Mutating an antibody Fv against the Prp protease

The target was the ribosomal processing cysteine protease Prp from Agathobacter: MITVTIYQRCNNQHKEIIGYEMKGHAGYAESGFDIYCSAVSVLAITTANSLEQIAHVSIKEKESDGYLKIQITDEPNEASQILLQSMILGLKGILNDNGKKFLKVNFEEV

The starting antibody Fv, numbered sequentially along each chain, was: VH: QVQLVQSGAEVRKPGASVKVSCKASGDTSIYYSISWVRQAPGQGLEWMGGILVYFDVENYAQAFQGRVTITANESTSTAYMELSSLRSEDTAIYYCARDKGSSFEFPYWGAGTLVTVSS VL: DIQMTQSPSTLSASIGDRVTITCRASEGIDDDLAWYQQKPGKAPKLLIYKASRLQSGAPSRFSGSGSGTDFTLTISSLQPDDFATYYCQQNFGFPLTFGGGTKLEIK

Every structure and binding outcome described here was predicted by computation, and none was measured.

Candidate 1. Mutating light-chain Phe92 to Tyr left predicted binding essentially unchanged. The phenylalanine, in CDR-L3, had only grazed target Lys104, and the tyrosine brushed both Lys104 and His25. Its added hydroxyl found no hydrogen-bond partner on the target, which may explain why it made so little difference. The starting design remained the template, the best design so far and the basis for the next candidate.

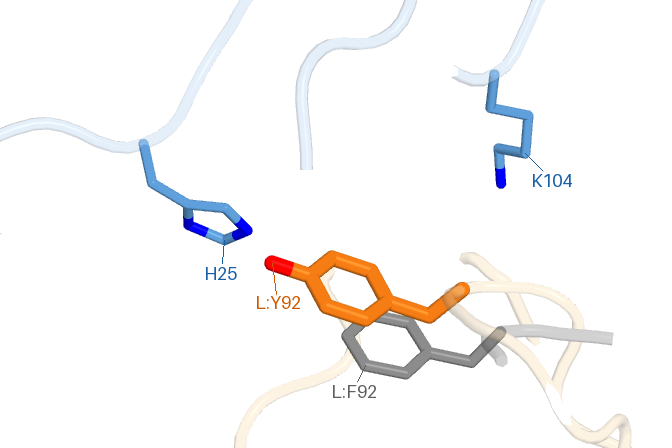
Light-chain Phe92 to Tyr, with the old side chain in gray, the new one in orange, and target His25 and Lys104 in blue. Throughout, dashed lines are the polar contacts of just the one model drawn; the text goes by what most predictions agree on, which may be fewer bonds.

Candidate 2. Heavy-chain Tyr31 to Arg and Tyr54 to Ile together greatly reduced predicted binding. In the template, Tyr31 in CDR-H1 lay against target Phe107, while Tyr54 in CDR-H2 covered target Ile88 and Lys92 and made a backbone hydrogen bond to that lysine. The candidate could not be placed reliably on the target, so its contacts were unknown. Removing two aromatic rings from a largely nonpolar surface was a plausible cause.

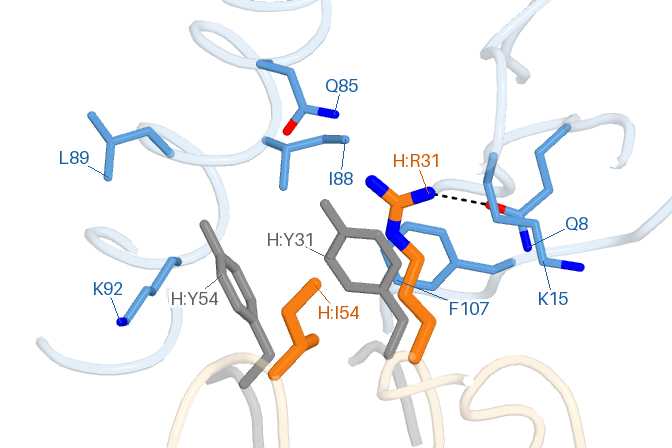
Heavy-chain Tyr31 to Arg and Tyr54 to Ile, with target residues including Ile88, Lys92 and Phe107.

Candidate 3. With the mutation of heavy-chain Ser29 to Tyr, predicted binding improved. The small CDR-H1 serine had scarcely reached target Lys15, whereas the tyrosine rested against Lys15 and Gln8 and hydrogen-bonded to the latter. A long ring with a polar tip appeared to suit these flexible, polar side chains. Elsewhere, heavy-chain Tyr31 gained contact with target Ile88, and light-chain Asn91 lost its backbone hydrogen bond to target Lys104. This candidate became the template.

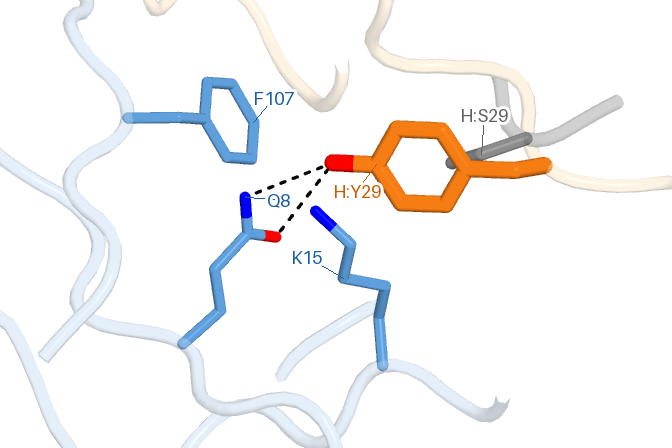
Heavy-chain Ser29 to Tyr beside target Gln8, Lys15 and Phe107, with the old binder laid onto the new pose.

Candidate 4. Pairing heavy-chain Tyr31 to Ile with Val57 to Gln sharply reduced predicted binding. Tyr31 had leaned on target Ile88 and Phe107, and Val57 in CDR-H2 on target Leu95 and Lys100. No dependable model of the new complex emerged. Isoleucine may have lacked the reach of the ring, or a polar glutamine may have fitted poorly beside the leucine.

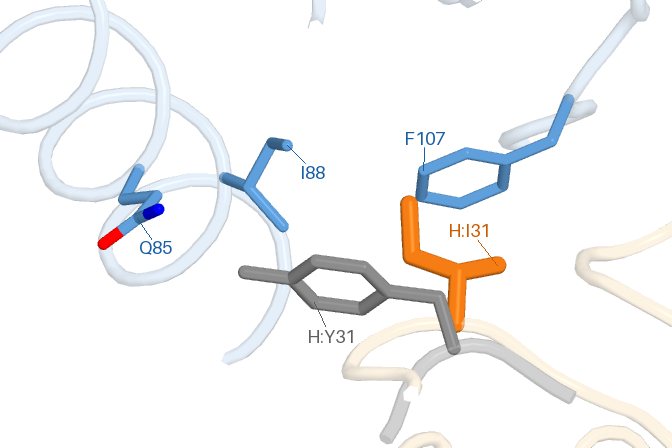
Heavy-chain Tyr31 to Ile, overlaid on the template's pose with target Gln85, Ile88 and Phe107.

Candidate 5. This candidate carried heavy-chain Tyr54 to Lys and Gly101 to Ser, and its predicted binding was much reduced. Tyr54 had packed and hydrogen-bonded at target Lys92, while Gly101 in CDR-H3 lightly touched target Gln8 and Phe107. The new binding geometry was uncertain. A lysine next to target Lys92 could have brought repulsion, and serine could have crowded a spot where glycine just fitted.

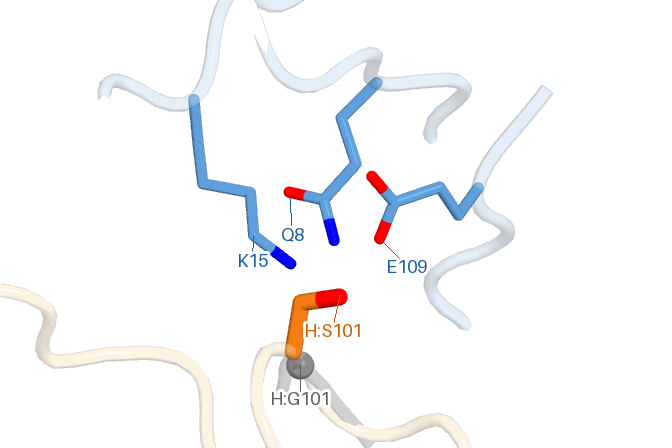
Heavy-chain Gly101 to Ser, overlaid on the template's pose with target Gln8, Lys15 and Glu109.

Candidate 6. Heavy-chain Ser102 to Asn, together with light-chain Phe94 to Trp, improved predicted binding. In CDR-H3, the serine had only skimmed target Phe107, but the asparagine hydrogen-bonded to the backbone of target Val105, a natural pairing of an amide with a strand. Heavy-chain Lys100 also gained a salt bridge to target Glu109, although it came near the like charge of target Lys15. Neither residue at light-chain position 94 held a steady contact, so the asparagine seemed the likelier contributor, though it was not tested alone. Both mutations entered the template.

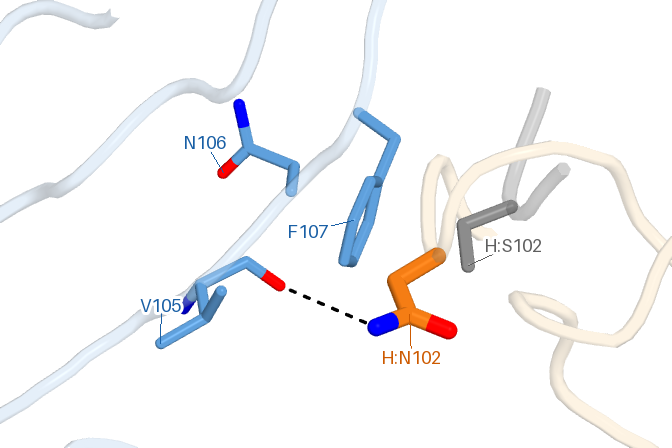
Heavy-chain Ser102 to Asn beside target Val105, Asn106 and Phe107.

Candidate 7. After heavy-chain Tyr31 to Ser and Tyr54 to Phe, predicted binding was greatly reduced. Ser31 still touched target Phe107 but no longer Ile88. Phe54 lay against Ile88 and Phe107, giving up both the packing and the hydrogen bond at target Lys92. The heavy chain also lost its bonds to target Gln8 and Glu109, while light-chain Asp32 and Asn91 bonded to target Lys104. Such scattered changes suggested that the whole antibody had shifted.

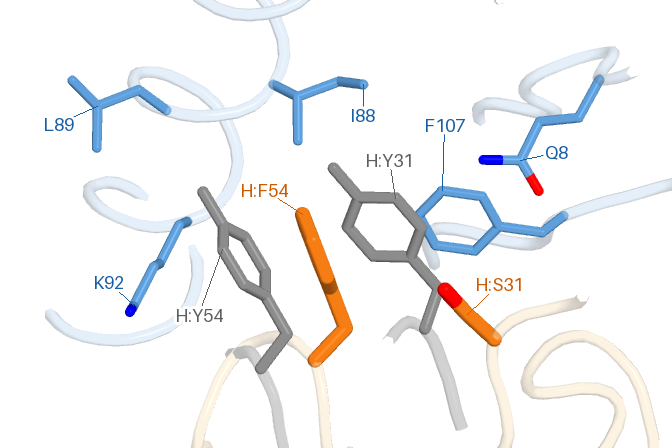
Heavy-chain Tyr31 to Ser and Tyr54 to Phe, with target residues including Ile88, Lys92 and Phe107.

Candidate 8. Combining heavy-chain Glu58 to Ala with light-chain Phe92 to Gly reduced predicted binding by a wide margin. In CDR-H2, alanine kept the backbone hydrogen bond that Glu58 had made to target Lys100, and light-chain position 92 had no stable contact before or after. The contacts therefore did not explain the loss.

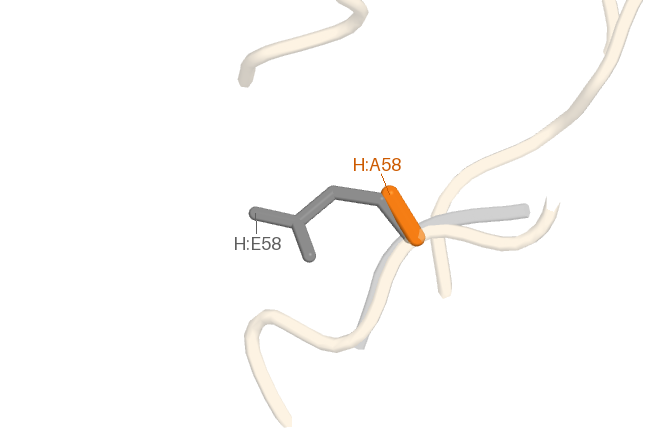
Heavy-chain Glu58 to Ala, with no target residue near enough to be drawn.

Candidate 9. Heavy-chain Tyr54 to Val and Phe55 to Ile left predicted binding severely reduced. Phe55 in CDR-H2 had bridged Ile88, Lys92 and Leu95 on the target's helix and Val105 and Phe107 on its strand, with Tyr54 alongside on the helix. The prediction settled on no trustworthy pose. Both replacements were hydrophobic, which suggested that size and flat shape also mattered for at least one of these positions.

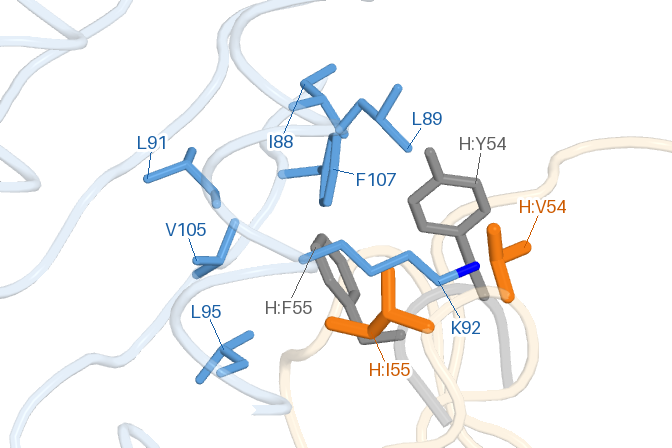
Heavy-chain Tyr54 to Val and Phe55 to Ile, overlaid on the template's pose near target Ile88, Lys92, Leu95 and Phe107.

Candidate 10. With heavy-chain Val57 to Ala and Lys100 to Val, predicted binding stayed about the same. Val57 had been touching target Lys100, and the alanine met both that residue and Leu95. In CDR-H3, Val100 lost the salt bridge to target Glu109 but also removed the like-charge pairing with target Lys15, effects that may have cancelled. A backbone hydrogen bond from heavy-chain Glu58 to target Lys100 disappeared, and one from light-chain Phe92 to target Lys104 appeared. The template was kept.

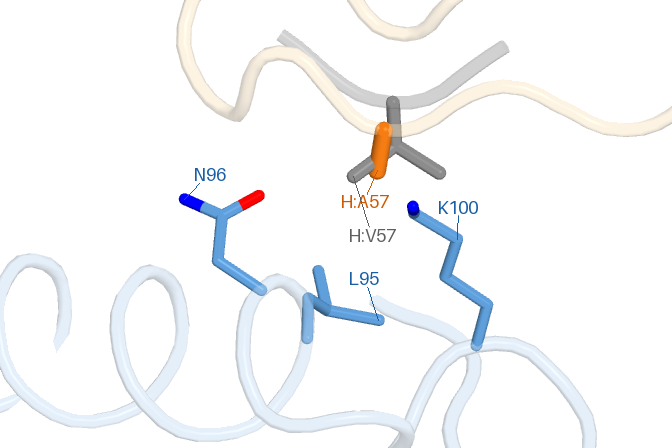
Heavy-chain Val57 to Ala beside target Leu95, Asn96 and Lys100.

Candidate 11. Heavy-chain Phe55 to His came with Glu58 to Asp, and predicted binding was strongly reduced. The template had Phe55 nestled between the target's helix and strand, and a backbone hydrogen bond from Glu58 to target Lys100. The candidate's placement was too uncertain to read contacts from. Histidine kept a ring, but a smaller and more polar one that probably matched the nonpolar patch poorly.

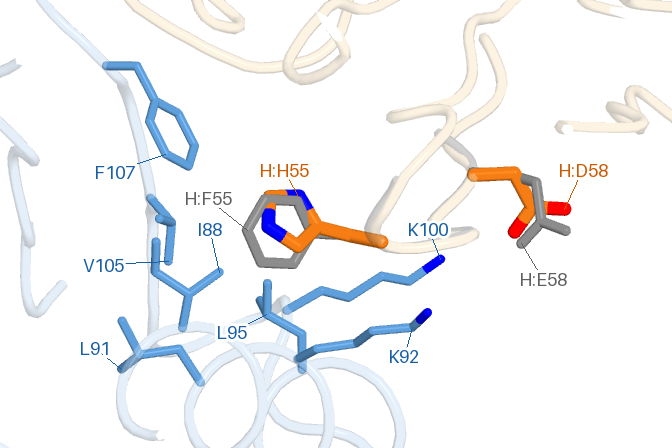
Heavy-chain Phe55 to His and Glu58 to Asp, overlaid on the template's pose near target Ile88, Leu95, Lys100 and Phe107.

Candidate 12. Introducing heavy-chain Asp56 to Thr and Gly101 to Glu greatly reduced predicted binding. Asp56 in CDR-H2 had merely brushed target Asn96, but Gly101 had shared a backbone-to-backbone hydrogen bond with target Phe107. No reliable complex was obtained. Such a close approach may have left no room for glutamate, whose charge could also have been repelled by target Glu109, although the threonine could not be excluded as a cause.

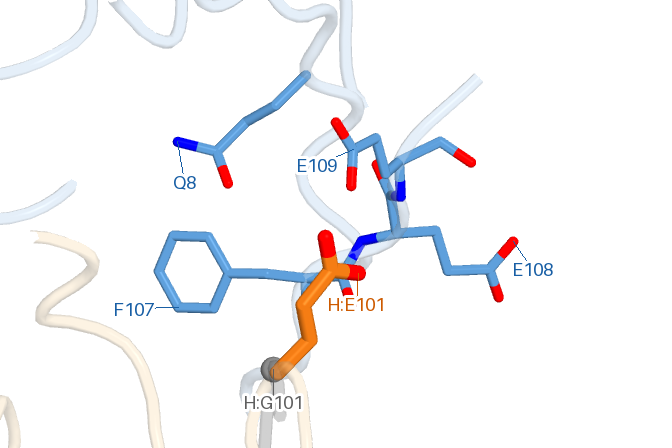
Heavy-chain Gly101 to Glu, overlaid on the template's pose with target Gln8, Phe107, Glu108 and Glu109.

Candidate 13. Heavy-chain Tyr31 to Glu and Asn102 to Asp brought a large reduction in predicted binding. Glu31 stayed against target Phe107 and formed a salt bridge with Lys15, while Asp102 rested on target Asn106 without the hydrogen bond to Val105. Unlike asparagine, a charged aspartate side chain cannot donate such a bond. Heavy-chain Tyr54 moved from target Ile88 to Phe107, and the hydrogen bonds to target Gln8 and Lys92 vanished. New light-chain bonds to target Lys104 evidently did not compensate.

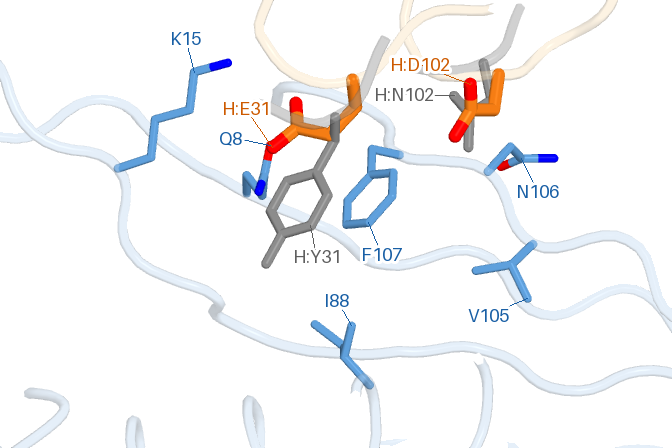
Heavy-chain Tyr31 to Glu and Asn102 to Asp, with target residues including Lys15, Val105, Asn106 and Phe107.

Candidate 14. When heavy-chain Tyr31 to Arg was joined by Phe55 to Val, predicted binding was steeply reduced. Both original rings had contacted target Ile88 and Phe107, and without them the antibody had no convincing position on the target. Valine was probably too short to span helix and strand, and arginine may have put a charge against nonpolar surface.

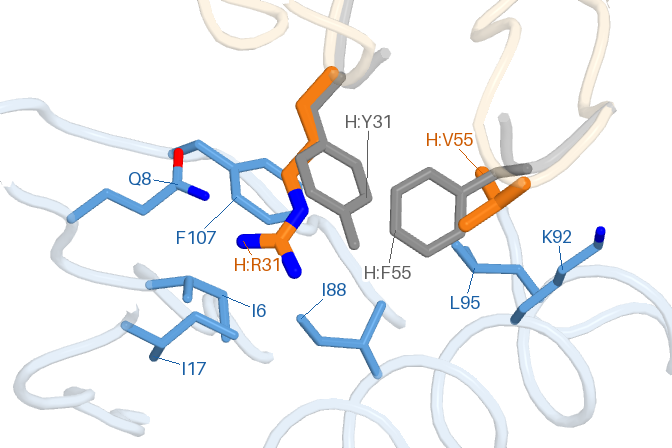
Heavy-chain Tyr31 to Arg and Phe55 to Val, overlaid on the template's pose near target Ile88, Leu95 and Phe107.

Candidate 15. Heavy-chain Tyr29 to Asp and Asn102 to Ser greatly reduced predicted binding. Aspartate exchanged the tyrosine's packing and its hydrogen bond to target Gln8 for a salt bridge with target Lys15. Serine only grazed target Val105, Asn106 and Phe107, losing the bond to the strand, while light-chain Asn91 regained its backbone hydrogen bond to target Lys104. As in candidate 13, a new charge pair seemed too little to replace the fitted contacts.

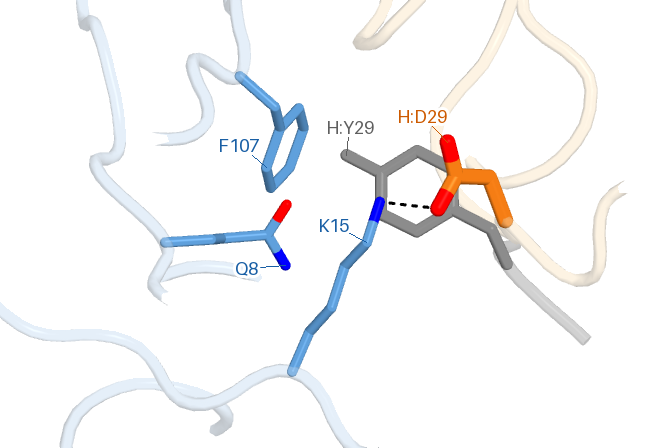
Heavy-chain Tyr29 to Asp beside target Gln8, Lys15 and Phe107.

Candidate 16. This candidate carried heavy-chain Leu52 to Met and Val57 to Ala, and its predicted binding improved. Leu52 in CDR-H2 had made no lasting contact, whereas the longer, flexible methionine reached target Leu95. Ala57 also touched Leu95 and kept the valine's contact with target Lys100. Heavy-chain Phe55, Glu58 and Phe104 gained packing against target Leu91, Lys100 and Lys104, respectively, although heavy-chain Tyr31 left target Ile88 and Glu58 lost its backbone hydrogen bond. The smaller alanine may have made room for methionine, but neither was tested alone. Both were carried into the template.

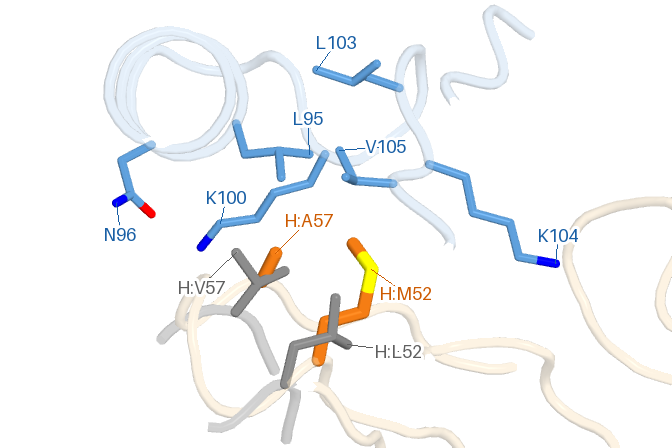
Heavy-chain Leu52 to Met and Val57 to Ala, with target residues including Leu95, Lys100 and Val105.

Candidate 17. With heavy-chain Glu58 to Thr and Asn102 to Ser, predicted binding was much reduced. In this template Glu58 lay along target Lys100 and formed a salt bridge with it, whereas the short, neutral threonine hardly reached it. Serine again failed to hydrogen-bond to target Val105, and heavy-chain Phe104 came away from target Lys104. Either mutation, or both, could have been responsible.

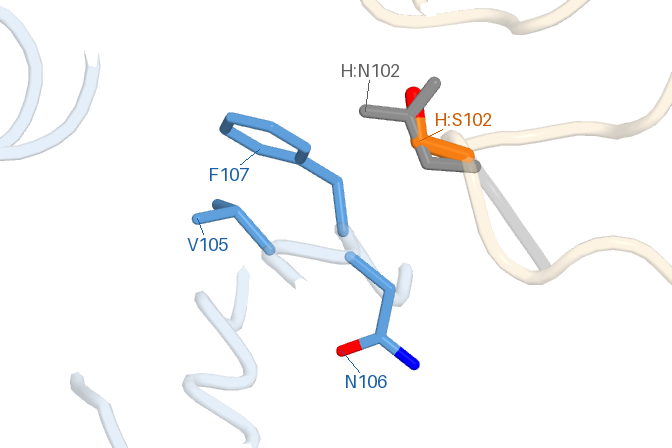
Heavy-chain Asn102 to Ser beside target Val105, Asn106 and Phe107.

Candidate 18. Heavy-chain Glu58 to Asp and light-chain Gly93 to Glu left predicted binding roughly unchanged. The shorter aspartate lost the packing against target Lys100 but kept the salt bridge, suggesting that charge mattered more than length there. In CDR-L3, the glycine had just touched target Met1, and glutamate added only a glancing contact with target His25. Neither mutation was adopted.

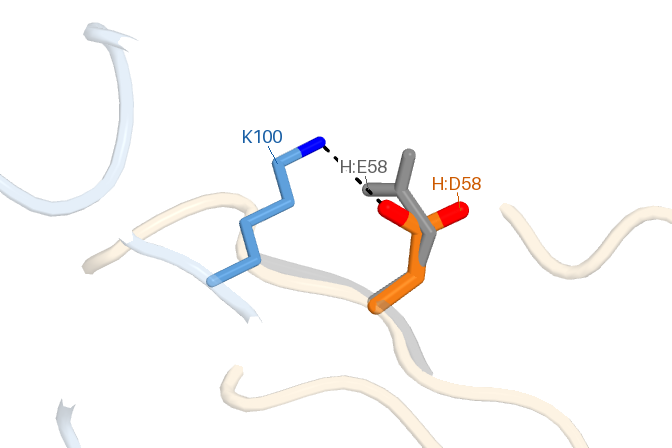
Heavy-chain Glu58 to Asp beside target Lys100.

The best design overall was candidate 16, which carried heavy-chain Ser29 to Tyr, Leu52 to Met, Val57 to Ala and Ser102 to Asn, plus light-chain Phe94 to Trp. Its interface was modelled with confidence, and its predicted binding was greatly improved over the start.

Its sequence was: VH: QVQLVQSGAEVRKPGASVKVSCKASGDTYIYYSISWVRQAPGQGLEWMGGIMVYFDAENYAQAFQGRVTITANESTSTAYMELSSLRSEDTAIYYCARDKGNSFEFPYWGAGTLVTVSS VL: DIQMTQSPSTLSASIGDRVTITCRASEGIDDDLAWYQQKPGKAPKLLIYKASRLQSGAPSRFSGSGSGTDFTLTISSLQPDDFATYYCQQNFGWPLTFGGGTKLEIK

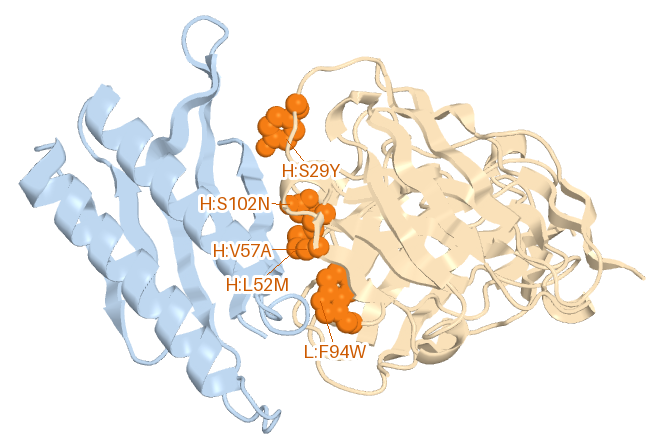
The whole final complex, with the target in pale blue, the binder in pale orange and the side chains that differ from the start as orange spheres.

Against this target, the predictions favored aromatic residues over the nonpolar patch formed by Ile88, Leu91, Leu95, Val105 and Phe107. Heavy-chain Phe55 sat at its center, flanked by Tyr31 and Tyr54. Every candidate that replaced one of these rings fared far worse, although each carried two mutations. At the edge of the patch, the favored pair was a flexible heavy-chain Met52 with a small Ala57, both against target Leu95.

Around that core, the predictions favored polar groups with the reach to meet a specific partner. On the heavy chain, these were a tyrosine at position 29 for target Gln8 and Lys15, an asparagine at 102 for the backbone of target Val105, and an acidic residue at 58 for target Lys100. Glycine at 101 appeared to let the backbone pair with target Phe107. The light chain played a smaller part, with Phe92 and Trp94 ending up against target His25 and Met1.

The changes to avoid, on this computed evidence, were shrinking or charging the core rings, adding a side chain at heavy-chain position 101, and giving up packing and hydrogen bonds for a salt bridge to target Lys15.